# A nanobody against a bacterial plasmid maintenance killer protein

Target, the plasmid maintenance system killer protein: MPQKYKDKRTAKFAAGDRVKKFQAFERQAYKRLEILEAAPNKESLIALPSNHFEALSGDRKGQYSIRINDKWRICFEWTETENRPFNIEIVDYH

Starting nanobody: EVQLLESGGGLVQPGGSLRLSCAASGFTFSDTSMSWVRQAPGKGPEWVSGIGGYTGIIYYADSVKGRFTISRDNSKNTLYLQMNSLRAEDTAVYYCARGFRLSLPPESIYRGQGTLVTVSS

The site centred on a helical stretch of the target around Glu34, which formed hydrogen bonds with binder Ser33 in CDR1 and Gly53, Tyr54 and Thr55 in CDR2. The binder's CDR3 reached target Lys4, Glu37 and Ala38. Numbering is sequential along each chain and follows no antibody scheme.

All structures and binding effects described here were computed, not measured. Each step was made on, and compared with, the best design so far, called the reference.

## Step 1. F100L

Binder Phe100, in CDR3, rested against target Glu37 and Ala38. The predicted call on F100L was worse, and Phe100 stayed. The variant could not be placed reliably, but leucine probably covered this stretch of helix less well than a broad aromatic ring.

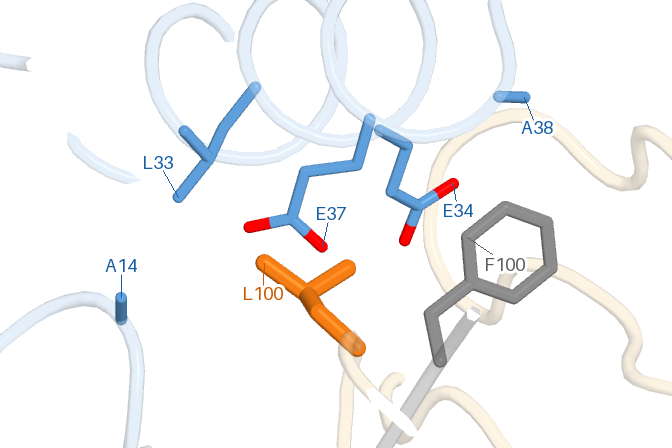
F100L overlaid on the earlier pose near target Glu37 and Ala38, with the old side chain gray, the new one orange and target residues blue. These views use one predicted model apiece and draw its polar contacts as dashes; the text counts only contacts that most of the models share.

## Step 2. S108N

Binder Ser108, in CDR3, had no lasting contact with the target. Our calculations indicated that S108N favored complex formation, and the variant became the reference. Asn108 formed no lasting contact either, so its contacts did not explain the gain.

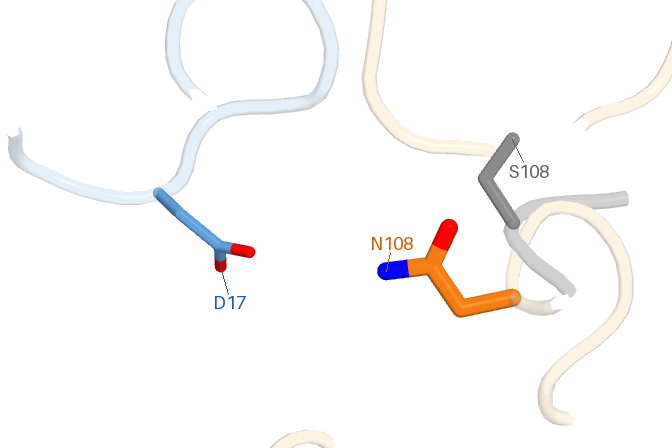
S108N near target Asp17, with the old binder overlaid on the new pose.

## Step 3. D31S+T32S+F100L

In the binder's CDR1, Asp31 grazed target Arg18 and Thr32 had no regular partner, while binder Phe100 lay against target Glu37 and Ala38. The variant's predicted interaction lost strength against the reference, and it was dropped.

Leu100 reached only target Ala38. The binder shifted, bringing its Tyr59 onto target Ala38 and taking its Ile57 off target Ile35. The loss was consistent with step 1, although the CDR1 mutations may have contributed.

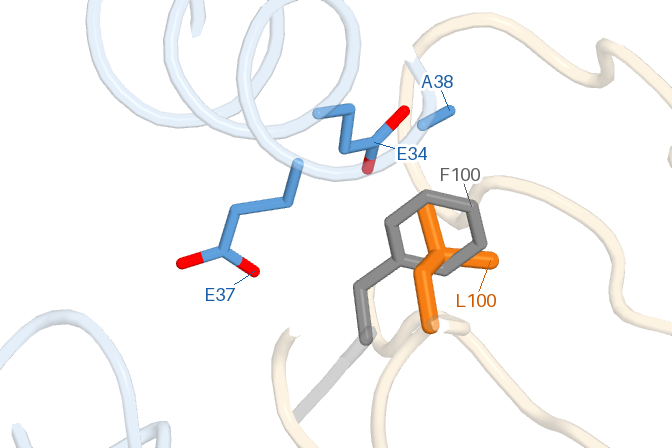
F100L beside target Glu34, Glu37 and Ala38.

## Step 4. T28P

Binder Thr28, in CDR1, did not consistently engage the target. Under T28P, the modelled interface became weaker, so threonine was kept. Proline found no partner either, and any effect was presumably indirect, perhaps through its restriction of the loop backbone.

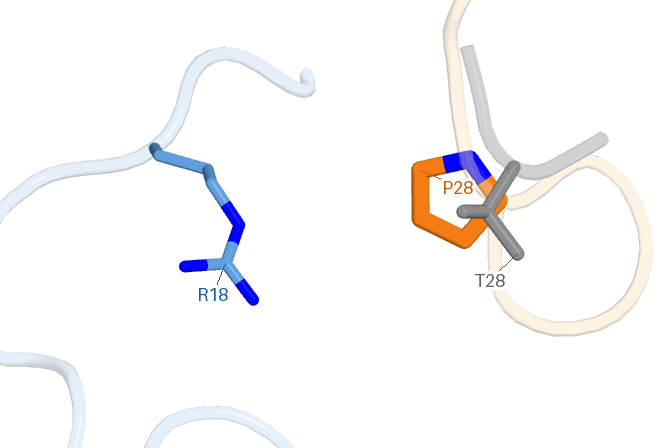
T28P shown with target Arg18.

## Step 5. G52E

Binder Gly52, in CDR2, lightly brushed target Glu34. The model output for G52E was greatly impaired binding, and the mutation was discarded. No dependable arrangement emerged. A glutamate here would probably crowd the loop and bring negative charge up against that of target Glu34.

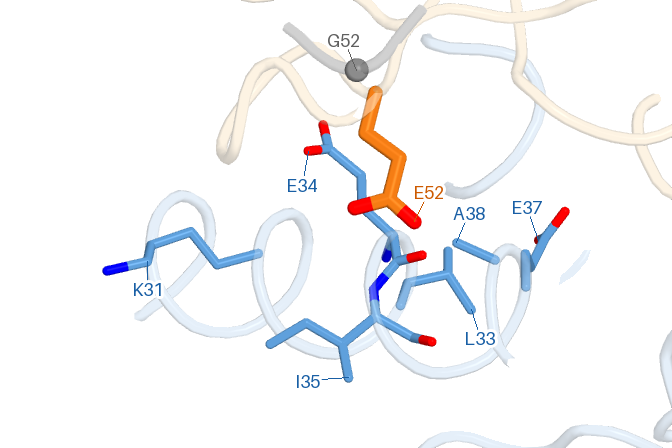
G52E overlaid on the earlier pose near target Glu34, Ile35 and Glu37.

## Step 6. T32V+S33N+S103E

Binder Ser33 was hydrogen-bonded to target Glu34, whereas binder Thr32 and CDR3 Ser103 had no persistent partners in this reference. The predicted call on T32V+S33N+S103E was far worse, and none was retained.

The bound geometry was uncertain. Asparagine may have been too long to reproduce serine's hydrogen bond, but the mutations were not tested separately.

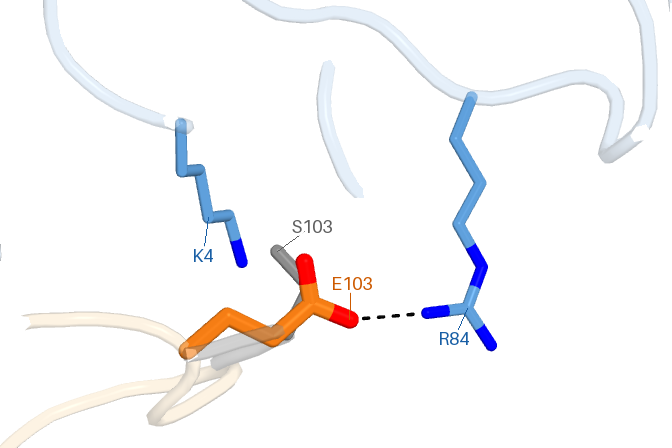
S103E shown with target Lys4 and Arg84.

## Step 7. G52R+Y54F+N108D

Binder Gly52 skimmed target Glu34, and binder Asn108 had no stable contact. Binder Tyr54 lay along target Arg27, Tyr30, Lys31 and Glu34, its backbone hydrogen-bonded to the last. Our calculations indicated that the combination strongly disfavored complex formation, and the reference stood.

No trustworthy complex was obtained. Side chains of both charges at binder position 52 had now accompanied large losses, suggesting a lack of room, although arginine was not tried alone.

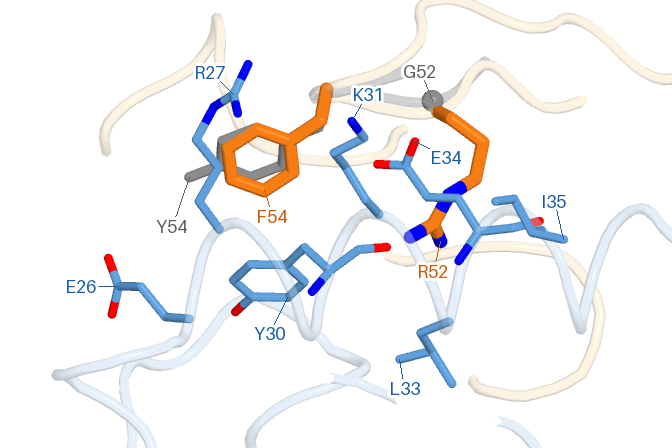
Y54F and G52R overlaid on the earlier pose near target Arg27, Tyr30, Lys31 and Glu34.

## Step 8. R98G

Binder Arg98, at the base of CDR3, formed a salt bridge with target Asp17. The computed interaction of the R98G variant lost much strength, so arginine remained. Its placement was unresolved, but glycine could not supply the charge pair and may also have loosened the loop.

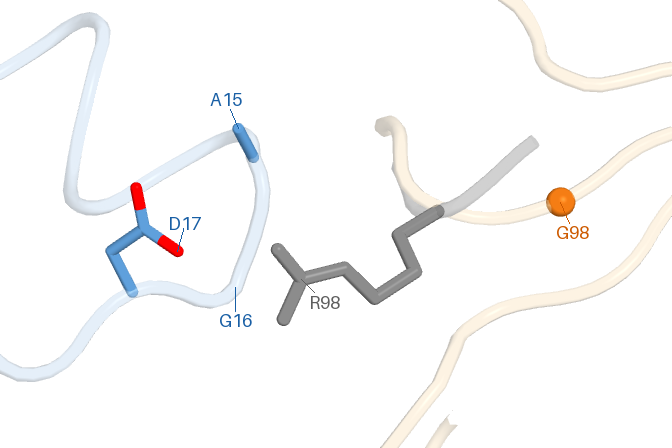
R98G beside target Ala15, Gly16 and Asp17.

## Step 9. G99L

Binder Gly99, in CDR3, made no sustained target contact. Under G99L, the interface was predicted to weaken, and glycine was kept. With no reliable structure, contacts offered no explanation. The loop may have needed glycine's small size or backbone freedom.

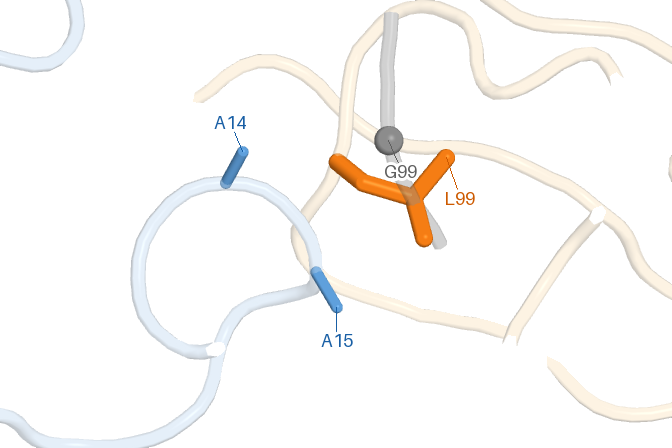
G99L near target Ala14 and Ala15.

## Step 10. D31T+Y54F+L104I

Binder Asp31 just reached target Arg18, binder Tyr54 lay along the target helix, and CDR3 Leu104 had no regular partner. The model output for D31T+Y54F+L104I was impaired binding, and the set was dropped. The mutations were chemically modest, but the new contacts were uncertain and none could be singled out.

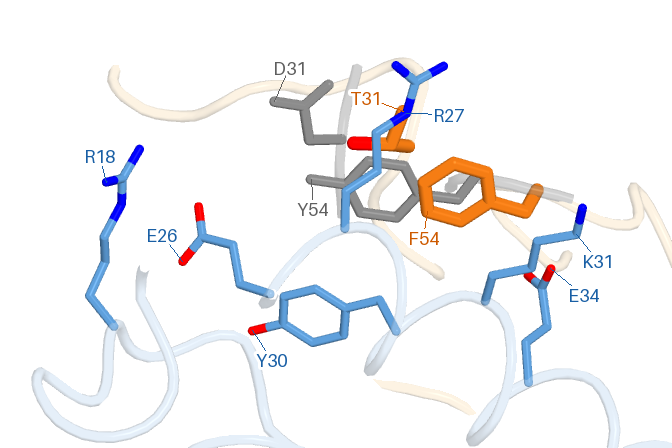
Y54F and D31T with target Arg18, Arg27, Tyr30 and Lys31.

## Step 11. D31E+R98Y+F100L

Binder Asp31 grazed target Arg18, binder Arg98 paired with target Asp17, and binder Phe100 covered target Glu37 and Ala38. The predicted call on this combination was far worse, leaving the reference unchanged.

The variant had no well-defined position. Tyrosine lacks arginine's positive charge and leucine lacks phenylalanine's ring, so the losses of steps 8 and 1 plausibly recurred together.

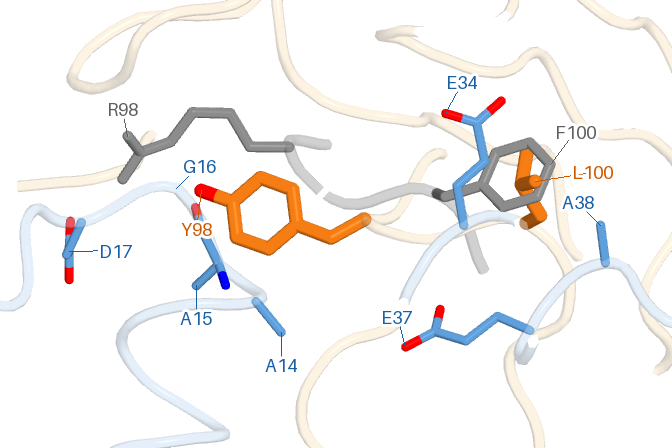
F100L and R98Y with target Asp17, Glu37 and Ala38.

## Step 12. D31Q+G53R+R101Q

Binder Asp31 brushed target Arg18, and binder Gly53 made a backbone hydrogen bond to target Glu34. CDR3 Arg101 made one to target Glu37 but sat near the like charge of target Arg84. Our calculations indicated that the three mutations disfavored complex formation, and they were set aside.

The geometry was unclear. A bulky arginine at binder position 53 may have outweighed any relief from charge repulsion.

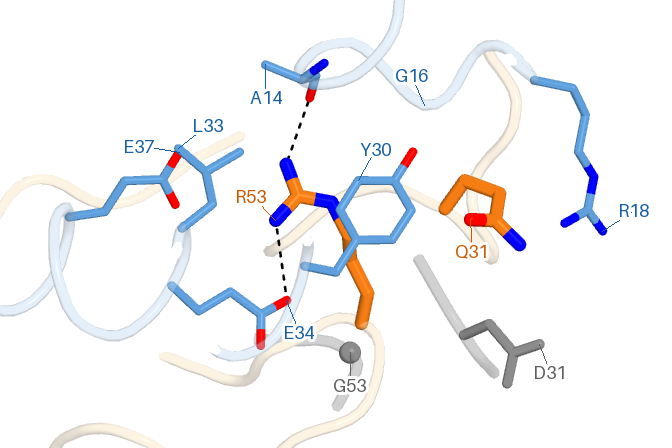
G53R and D31Q with target Arg18, Tyr30 and Glu34.

## Step 13. Y54F

Binder Tyr54 leaned on target Arg27, Tyr30, Lys31 and Glu34, and Y54F removed only its hydroxyl. The predicted interaction lost strength against the reference, so tyrosine stayed.

Phe54 kept the same packing and the backbone hydrogen bond to target Glu34, leaving the loss unexplained by contacts. The hydroxyl may have suited these polar surroundings better than a bare ring.

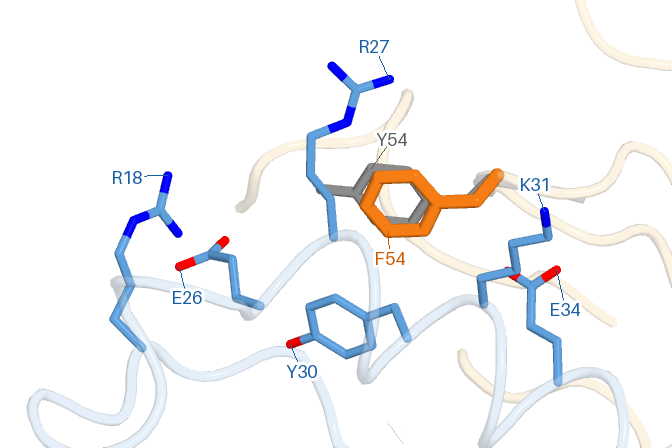
Y54F beside target Arg27, Tyr30, Lys31 and Glu34.

## Step 14. I57L+R101F+S103G

Binder Ile57, in CDR2, sat against target Ile35 and Ala38. Binder Arg101 made its backbone bond to target Glu37 near target Arg84, and binder Ser103 had no lasting partner. Under I57L+R101F+S103G, the modelled interface became much stronger, and this variant became the reference.

Leu57 kept isoleucine's partners, Phe101 had no stable contact, and Gly103 skimmed target Lys4 and Tyr5. The binder shifted so that its Leu104 settled against target Tyr5, Ala14 and Ala15, while its Phe100 left target Ala38. Reduced repulsion and a more flexible loop may have let CDR3 reach this nonpolar patch, but no single mutation could be credited.

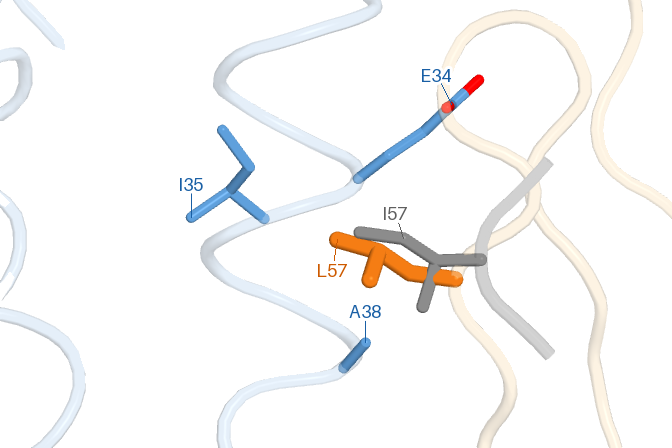
I57L beside target Glu34, Ile35 and Ala38.

## Step 15. Y54D+L102V+Y110T

Binder Tyr54 lay on target Arg27, Tyr30 and Lys31. In CDR3, Leu102 made a backbone hydrogen bond to target Lys4, and Tyr110 both touched and hydrogen-bonded to target Asp17. The model output for the combination was severely impaired binding, and it was rejected.

The complex could not be modelled with confidence. Replacing both tyrosines with short side chains probably stripped packing from separate parts of the site, though individual effects were unresolved.

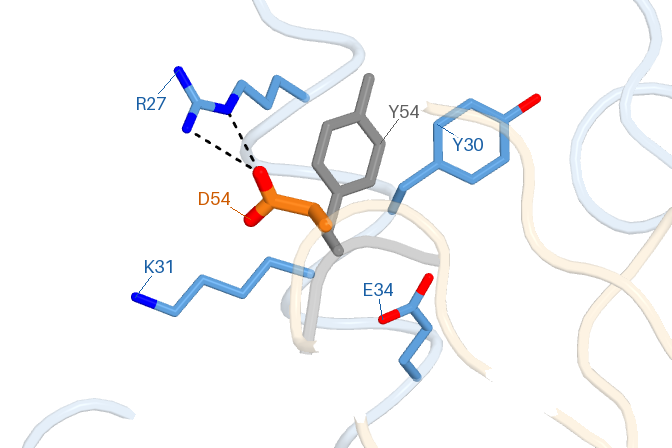
Y54D beside target Arg27, Tyr30, Lys31 and Glu34.

## Step 16. Y54F

In the current reference, binder Tyr54 still rested on target Arg27, Tyr30 and Lys31. The predicted call on Y54F in this background was far worse, and tyrosine was retained.

Phe54 preserved the local contacts, but the binder moved. Its Leu57 left target Ile35 and Ala38, and its Pro106 replaced Leu104 against target Tyr5. The hydroxyl may therefore have helped set the orientation on which distant packing depended.

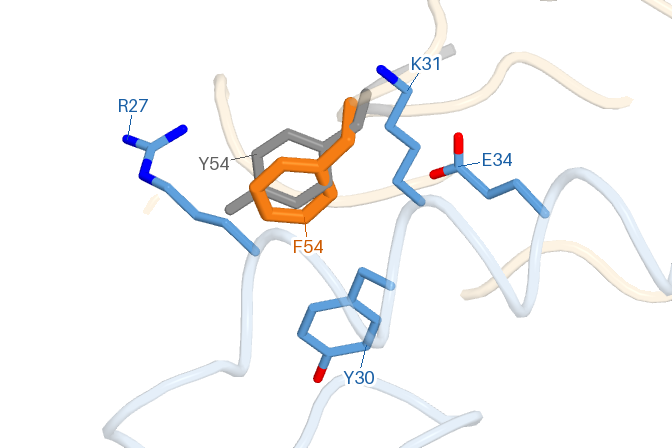
Y54F with target Arg27, Tyr30, Lys31 and Glu34.

## The resulting design and the target's preferences

The best design came from step 14 and carried I57L+R101F+S103G+S108N. It was predicted to bind far better than the starting nanobody, with a confidently modelled interface.

Final sequence: EVQLLESGGGLVQPGGSLRLSCAASGFTFSDTSMSWVRQAPGKGPEWVSGIGGYTGLIYYADSVKGRFTISRDNSKNTLYLQMNSLRAEDTAVYYCARGFFLGLPPENIYRGQGTLVTVSS

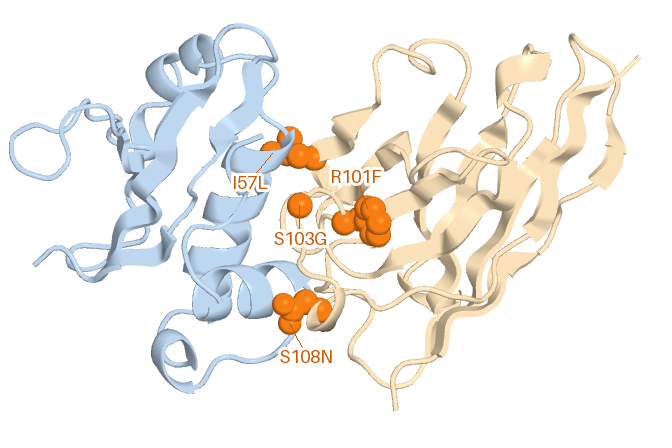
The whole final complex, with the target pale blue, the binder pale orange and side chains that differ from the start as orange spheres.

The predictions favored a binder that surrounded target Glu34 with hydrogen bonds from small polar side chains, Ser33 and Thr55, and from the CDR2 backbone, with glycine at positions 52 and 53. Along the same target helix, they favored binder Tyr54 with its hydroxyl, an aromatic Phe100 against target Glu34 and Glu37, and an aliphatic residue at binder position 57 against target Ile35 and Ala38.

Elsewhere, the favored design met target Asp17 with a positive Arg98 and a hydrogen-bonding Tyr110. Its Leu102 backbone bonded to target Lys4, and its nonpolar Leu104 and Pro105 covered target Tyr5, Ala11, Ala14 and Ala15. Binder Asn108 helped without a lasting contact, whereas Leu57, Phe101 and Gly103 were supported only as a group.

The predictions argued against large side chains at binder position 52, leucine at 99 or 100, proline at 28, and the loss of Arg98 or the Tyr54 hydroxyl.